Substitutions in a nanobody modelled against TusB

An aspartate in a loop of the target, the sulfurtransferase complex subunit TusB from a Pseudomonadales bacterium, lies within reach of all three complementarity-determining regions (CDRs) of a 125-residue nanobody. All structures and binding outcomes described here are computed predictions, and none comes from an assay.

Target sequence: MSTLHIINKQLPAQGLSACLRVMRPGDAILLIEDGVYLCATEPIAALPDTVHCHVLQEDLQARGLALPVAADNCQMVNYTGFVTLVCSHSRSLGWC

Starting nanobody: QVQLVETGGGLVQTGGSLRLSCKASGRTSNIRGMGWFRQAPGKERDFVAKIQWYKGIATYADSVKGRFTISRDNASNMVYLLMNNLKPEDTAVYYCAAKVIIFDSDGNSYFKYYWGQGTQVTVSS

Co-folded model of the target and the binder:
């Protein structure tokens, strides 16, 4: 069973770290909306290789951003990739 | 594509030190991380240490914490592994690895890992 963790807002570092502690191998993170600002933060950078972090291209573009080079652990997905991620995981969990 | 070449392996006594080096060449602008793995005879390849290319955050296997230090030099495309207080259990082939981001034509991206040929480290009793 794998979970897609969707984060759509900026979280304080403590809150983000707490969210990340519940992740298991095979889980993924998807950063959307204002969550896209998290992709270069230390808690995301510290993720184990067994957890994949994704950021929505369209939400970066909407904010005038490119994927930062400092976001060493983040991959970009477009809307089609977003749908594929949702469909390829057993469940999704929002962190609003 | 990225090519990786390891140097610095060799024979050392228990308690000794070695410094491994790995040079990346080719399309290095998309490197996002580099690291070291090792494989002892008859065993699976094990994680040793990794370092994020831009943020510089290092992560270590528990078995090497406090003894090994990973570092990188972005300008020269080098990653280093300083191995102190070596033990016979550290004997293995050490492989350099690079995590590279690949962008496809649709705006998606994924990570691809490139590997060196390995360098032998032997720690004698």

Residues are numbered sequentially along each chain, not by an antibody scheme. The aspartate is target Asp72. On one side of it, the binder's CDR2 meets the target between Ala40 and Asp49; on the other, CDR3 follows the target strand from Gln75 to Val77. Each mutant is built from the running best and compared with it, beginning with the starting nanobody.

Arg32Met is predicted to destabilize the complex severely. In CDR1, Arg32 rests against target Val69 and Asp72, whereas the mutant cannot be placed reliably on the target. Methionine keeps a long, flexible chain but has no charge, which suggests that a cation matters beside this aspartate.

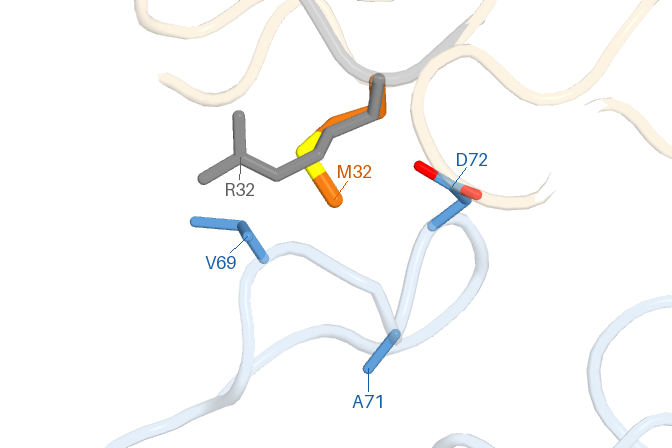
Arg32Met overlaid on the earlier pose near target Val69, Ala71 and Asp72, with old side chains gray, new ones orange and target residues blue in all close-ups. Dashes in these pictures mark polar contacts in a single prediction; the text follows the consensus of the predictions, so the two can differ.

Predicted binding by the Arg32Lys mutant resembles that of the running best. Lysine stays against target Asp72 and hydrogen-bonds to the Val69 backbone, although binder Ser109 loses its backbone bond to target Gln75. Either basic residue appears adequate here, and Arg32 is retained.

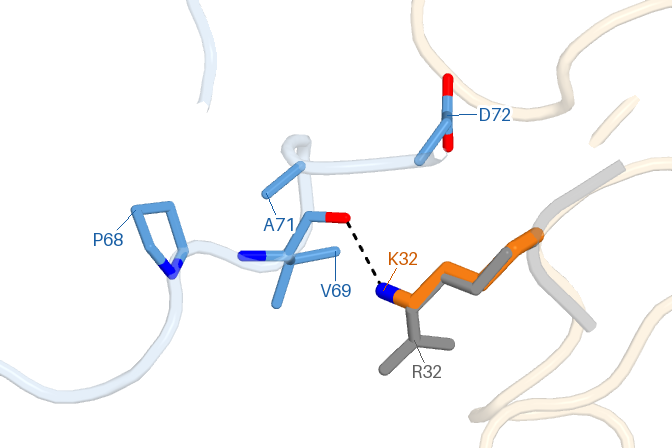
Arg32Lys with target Pro68, Val69, Ala71 and Asp72.

With Gln52Glu and Lys55Tyr, the binder is expected to grip the target far worse. In CDR2, Gln52 had bonded to the target Ala45 backbone and touched Asp72, while Lys55 had bonded to the Ala40 backbone and touched Ala70. No dependable pose remains. Adding an acid and removing a base near target Asp72 may be unfavorable, but this mutant cannot separate the two effects.

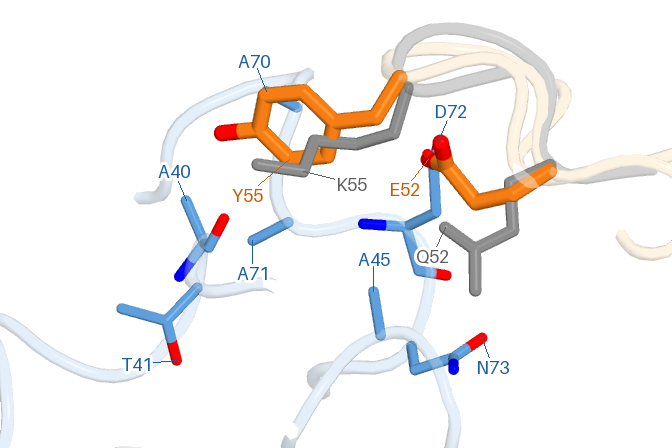
Gln52Glu and Lys55Tyr overlaid on the earlier pose, near target Ala40, Ala45 and Asp72.

The Asn108Lys, Tyr113Asn mutant is predicted to lose much of its affinity. Both positions are in CDR3, where Asn108 had hydrogen-bonded to the target Asn78 backbone and Tyr113 had no lasting target contact. The mutant's binding mode is uncertain, and either a lost bond or altered support for the loop could be responsible.

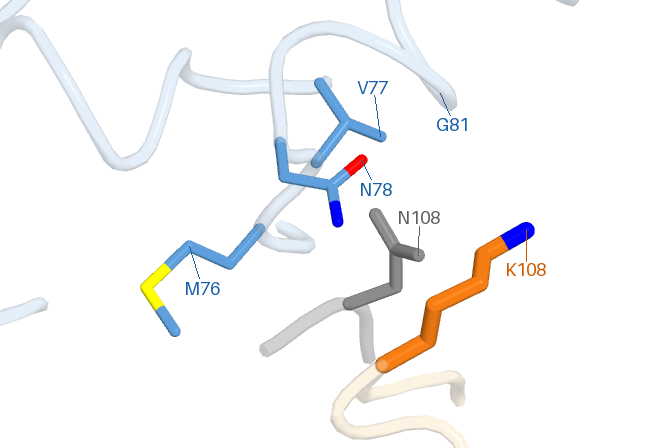
Asn108Lys overlaid on the earlier pose, near target Met76, Val77 and Asn78.

Gly107Tyr with Phe111Asn greatly destabilizes the modelled complex. In CDR3, Gly107 had only grazed target Gln57 and Met76, while the Phe111 ring had covered Asn73, Cys74 and Gln75. No convincing arrangement emerges for the mutant. Replacing glycine may restrict the loop, and asparagine offers much less packing surface than phenylalanine.

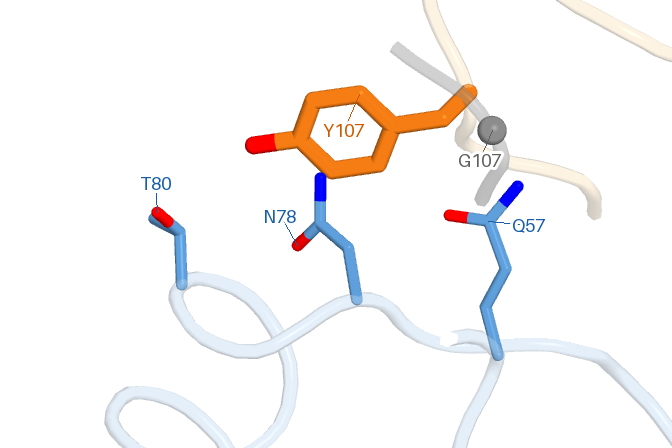
Gly107Tyr overlaid on the earlier pose, near target Gln57, Asn78 and Thr80.

Computed binding by the Ser109Asp mutant is close to that of the running best. This CDR3 position keeps its backbone pairing with target Met76, but trades its other hydrogen bonds for packing against Gln75 and Met76. Binder Lys99 gains a salt bridge to target Asp49 and binder Gly107 pairs with the target Val77 backbone, while binder Arg32 and Phe103 lose nonpolar contacts. Gains and losses appear to cancel, and Ser109 stays.

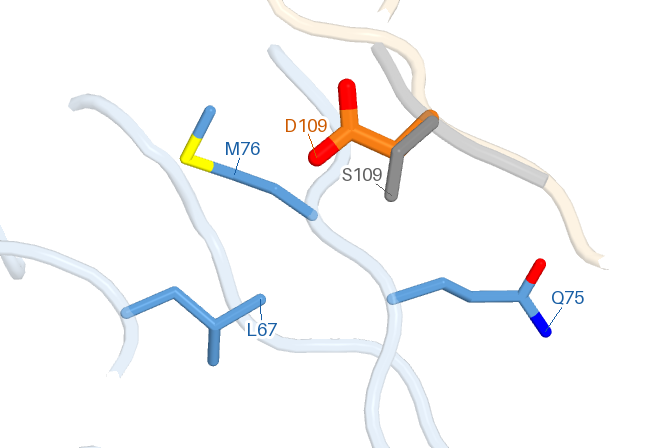
Ser109Asp with target Leu67, Gln75 and Met76.

With Arg32Glu and Asp106Phe, the predicted grip is far weaker. Arg32 had lain against target Asp72, and Asp106 in CDR3 had bonded through its backbone to target Asn78; the mutant has no trustworthy pose. Repulsion between Glu32 and the target aspartate would fit the earlier results at position 32, though Phe106 may also contribute.

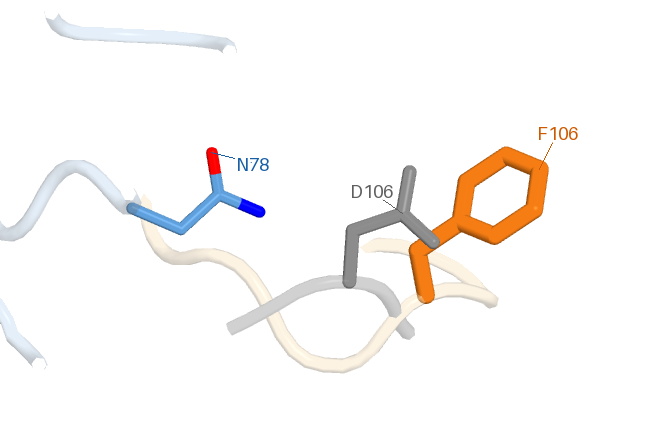
Asp106Phe overlaid on the earlier pose, beside target Asn78.

The Gln52Tyr, Asn108Phe mutant is expected to lose affinity sharply. The original amides had hydrogen-bonded to the target backbone at Ala45 and Asn78, respectively. Bulky rings may fit poorly in their place, but the modelled position is too uncertain to show which is at fault.

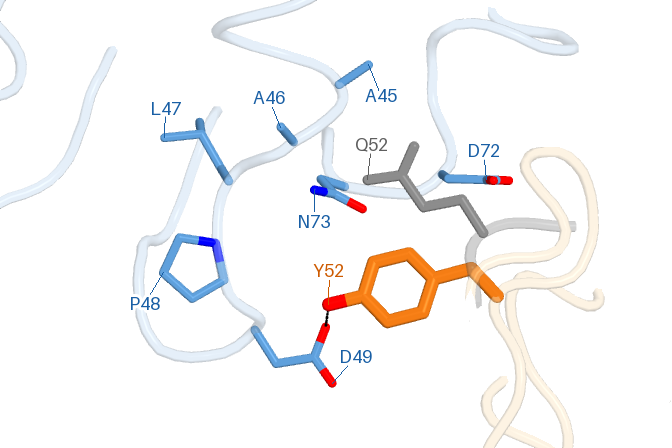
Gln52Tyr with target Ala45, Asp49, Asp72 and Asn73.

Lys50Arg with Asn108Lys is predicted to destabilize the complex. Lys50 in CDR2 had formed a salt bridge with target Asp49, and Asn108 had bonded to target Asn78. Although arginine preserves the charge, the mutant does not settle into a reliable pose. Every replacement of Asn108 so far has fared poorly, but always alongside another substitution.

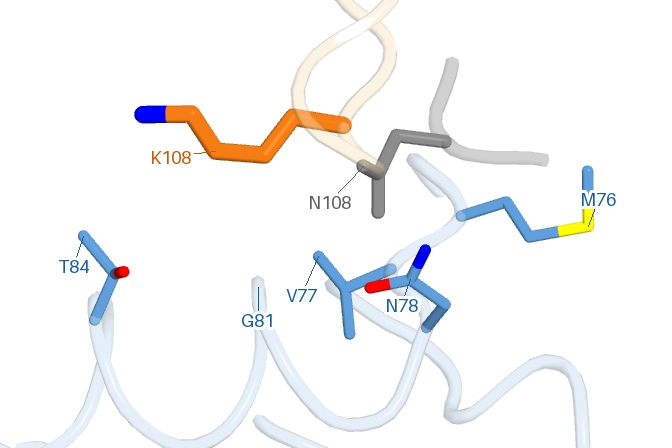
Asn108Lys with target Met76, Val77, Asn78 and Gly81.

Predicted binding by the Lys55Tyr, Lys99Arg mutant surpasses that of the running best. Tyr55 keeps the bonds that lysine made to target Ala40 and Asp72, adds one to the Glu42 backbone, and leaves Ala70 to lie across Ala40, Thr41, Glu42 and Ala45. In CDR3, Arg99 keeps the bond to the target Asp72 backbone but loses the one to Asn73. Binder Ile57 gains contact with target Ala46, while binder Arg32 and Tyr54 lose target Val69. The ring's broad coverage is a plausible source of the gain, although neither substitution is isolated. Both are carried forward, and the acceptance of Tyr55 points to Glu52 as the likelier problem in the earlier pair.

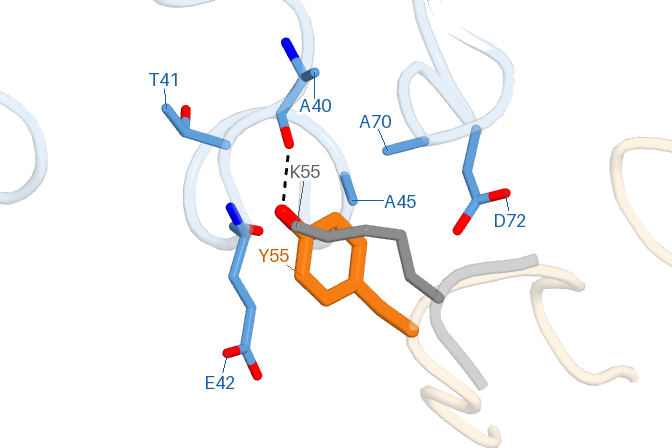
Lys55Tyr with target Ala40, Thr41, Glu42 and Ala45.

With Gln52Arg, the binder is predicted to grip the target better. Arginine keeps the hydrogen bond to the target Ala45 backbone and the contact with Asp72, and adds bonds to the Leu47 backbone and Asn73 along with a salt bridge to Asp49. Binder Arg99 exchanges its bond to target Asp72 for a salt bridge to Asp49, and binder Tyr54 regains target Val69. A long, positive side chain with several hydrogen-bond donors seems well suited to this cluster of carbonyls and carboxylates. This mutant becomes the running best.

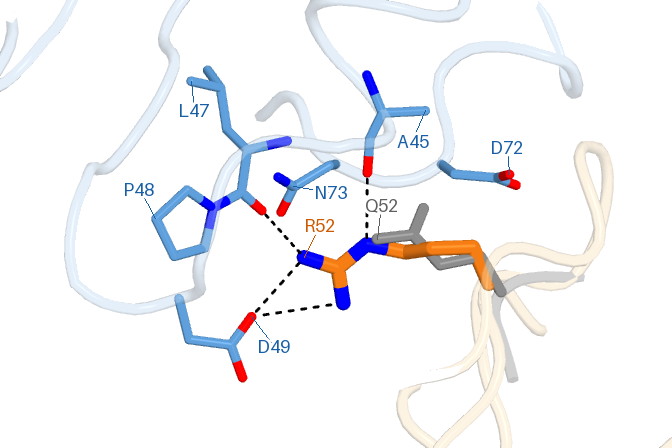
Gln52Arg with target Ala45, Leu47, Asp49, Asp72 and Asn73.

The Tyr55Phe mutant is expected to keep about the affinity of the running best. Without the hydroxyl, the hydrogen bonds to the target Ala40 and Glu42 backbones disappear, and binder Tyr54 slips from target Val69. The ring still covers the same target surface, so packing probably matters more here than those bonds. Tyr55 is kept.

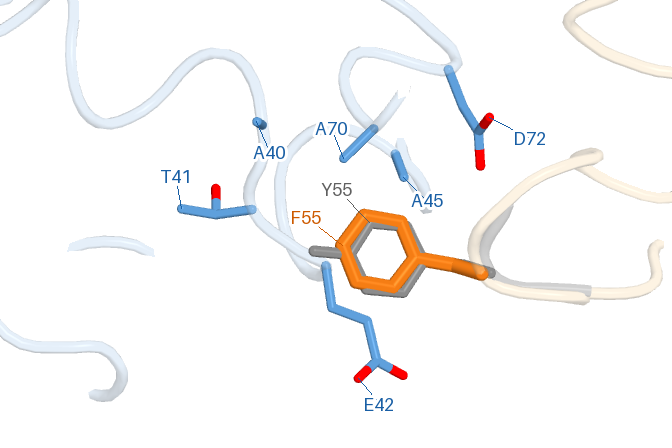
Tyr55Phe with target Ala40, Thr41, Glu42 and Ala45.

Ile101Arg with Phe103Pro leaves the predicted stability of the complex essentially unchanged. In CDR3, Ile101 had only brushed target Leu67 and Cys74, whereas arginine leans on Leu67 and bonds to the Ala71 and Cys74 backbones. Proline gives up the contacts of Phe103 with target Leu67 and Met76. One substitution may offset the other, and neither is adopted.

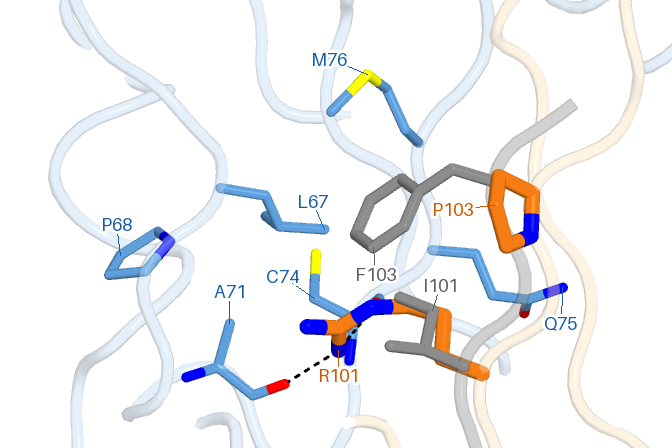
Ile101Arg and Phe103Pro with target Leu67, Ala71, Cys74 and Met76.

Computed binding by the Tyr55Thr, Ala58Thr mutant trails that of the running best by a wide margin. Thr55 interacts only with target Asp72, abandoning the surface from Ala40 to Ala45, and position 58 in CDR2 has no stable target contact before or after. Binder Ile57 loses target Ala46, Arg52 its bond to target Asn73, and Arg99 its bridge to target Asp49. Threonine is probably too short to replace the ring, though an indirect effect of Thr58 is not excluded.

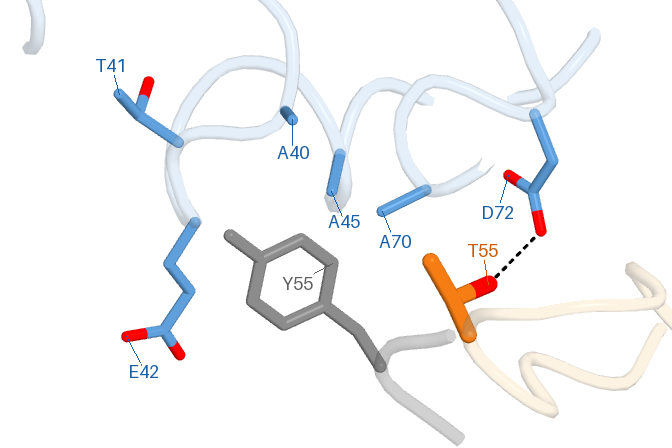
Tyr55Thr with target Ala40, Glu42, Ala45 and Asp72.

With Ser109Leu, the modelled grip is far worse. Serine had hydrogen-bonded to the target Met76 backbone through both its main chain and its side chain, and the mutant has no credible pose. Because aspartate was tolerated without the side-chain bond, the likelier cause is a poor fit of the bulkier, nonpolar leucine at the strand edge.

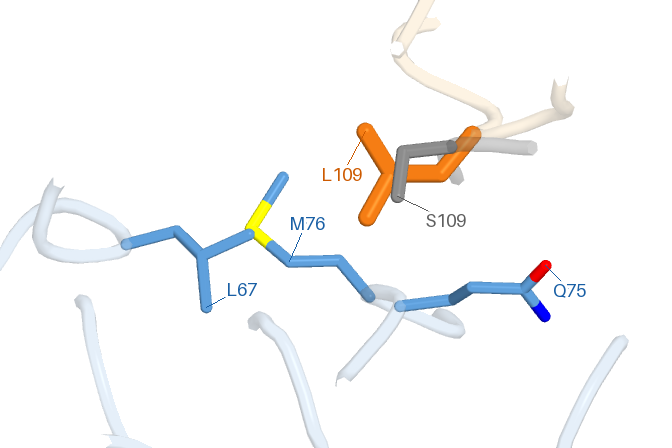
Ser109Leu overlaid on the earlier pose, near target Leu67, Gln75 and Met76.

The Tyr55Arg mutant is predicted to lose affinity. Arginine forms a salt bridge with target Glu42 and still bonds to the Ala40 backbone, but no longer lies over Ala40, Thr41 and Glu42. Binder Arg52 shifts to a salt bridge with target Asp72, giving up its bonds to Leu47, Asp49 and Asn73. The new ion pairs apparently do not repay the lost ring packing and the disrupted network.

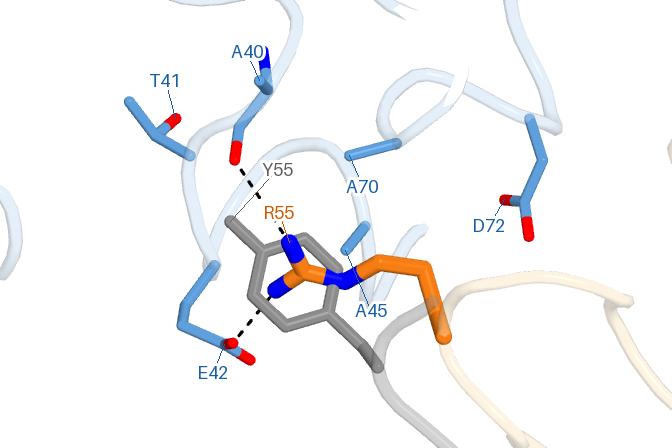
Tyr55Arg with target Ala40, Glu42, Ala45 and Asp72.

Tyr54Ile with Ile57Lys destabilizes the predicted complex. In CDR2, Ile54 preserves the contacts of tyrosine with target Val69, Ala70 and Asp72. Lys57, however, only skims target Ala46, Leu47 and Pro48, where isoleucine had fitted against Ala45 and Ala46. Binder Arg52 again turns toward target Asp72 and loses the same bonds. The loss of nonpolar packing at position 57 is a plausible cause, though it is not tested alone.

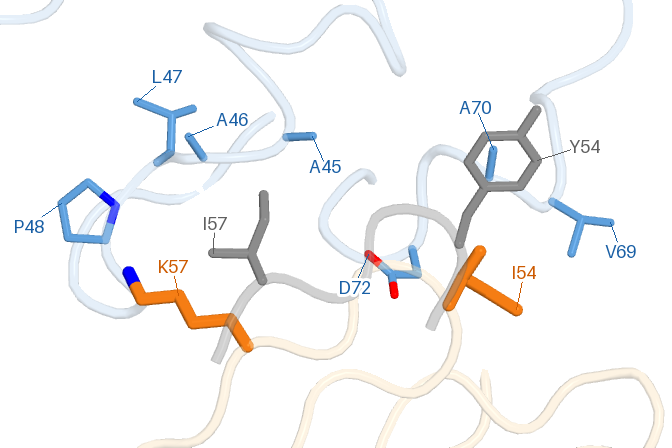
Tyr54Ile and Ile57Lys with target Ala45, Ala46, Val69 and Ala70.

The best design overall carries Gln52Arg, Lys55Tyr and Lys99Arg. It is predicted to bind far better than the starting nanobody, and its interface is modelled with confidence.

Final sequence: QVQLVETGGGLVQTGGSLRLSCKASGRTSNIRGMGWFRQAPGKERDFVAKIRWYYGIATYADSVKGRFTISRDNASNMVYLLMNNLKPEDTAVYYCAARVIIFDSDGNSYFKYYWGQGTQVTVSS

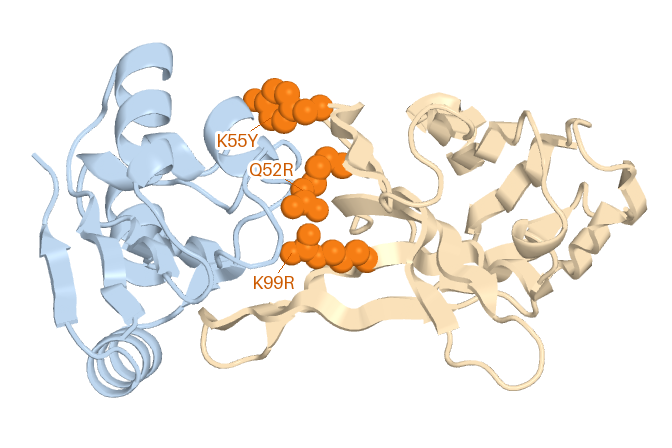
The final complex, with the target pale blue, the binder pale orange and the side chains that differ from the start as orange spheres.

The predictions favor a binder that meets the acidic center of this site with positive charge: arginine or lysine at position 32 beside target Asp72, and Lys50, Arg52 and Arg99 around target Asp49. Arg52 has the clearest individual support, and designs in which it also reaches target Leu47 and Asn73 fare best. At binder position 55 they favor an aromatic ring, tyrosine or phenylalanine, over the target surface from Ala40 to Ala45, flanked by the nonpolar contacts of binder Tyr54 and Ile57. Along the target strand they favor a small polar residue at binder position 109 that preserves backbone pairing with target Met76. Keeping binder Gly107, Asn108 and Phe111 also looks prudent, although the evidence comes only from paired substitutions. The predictions disfavor methionine at binder position 32, arginine at 55 and leucine at 109 and, less certainly, acids at 32 or 52, a ring at 52, a short side chain at 55 and lysine at 57.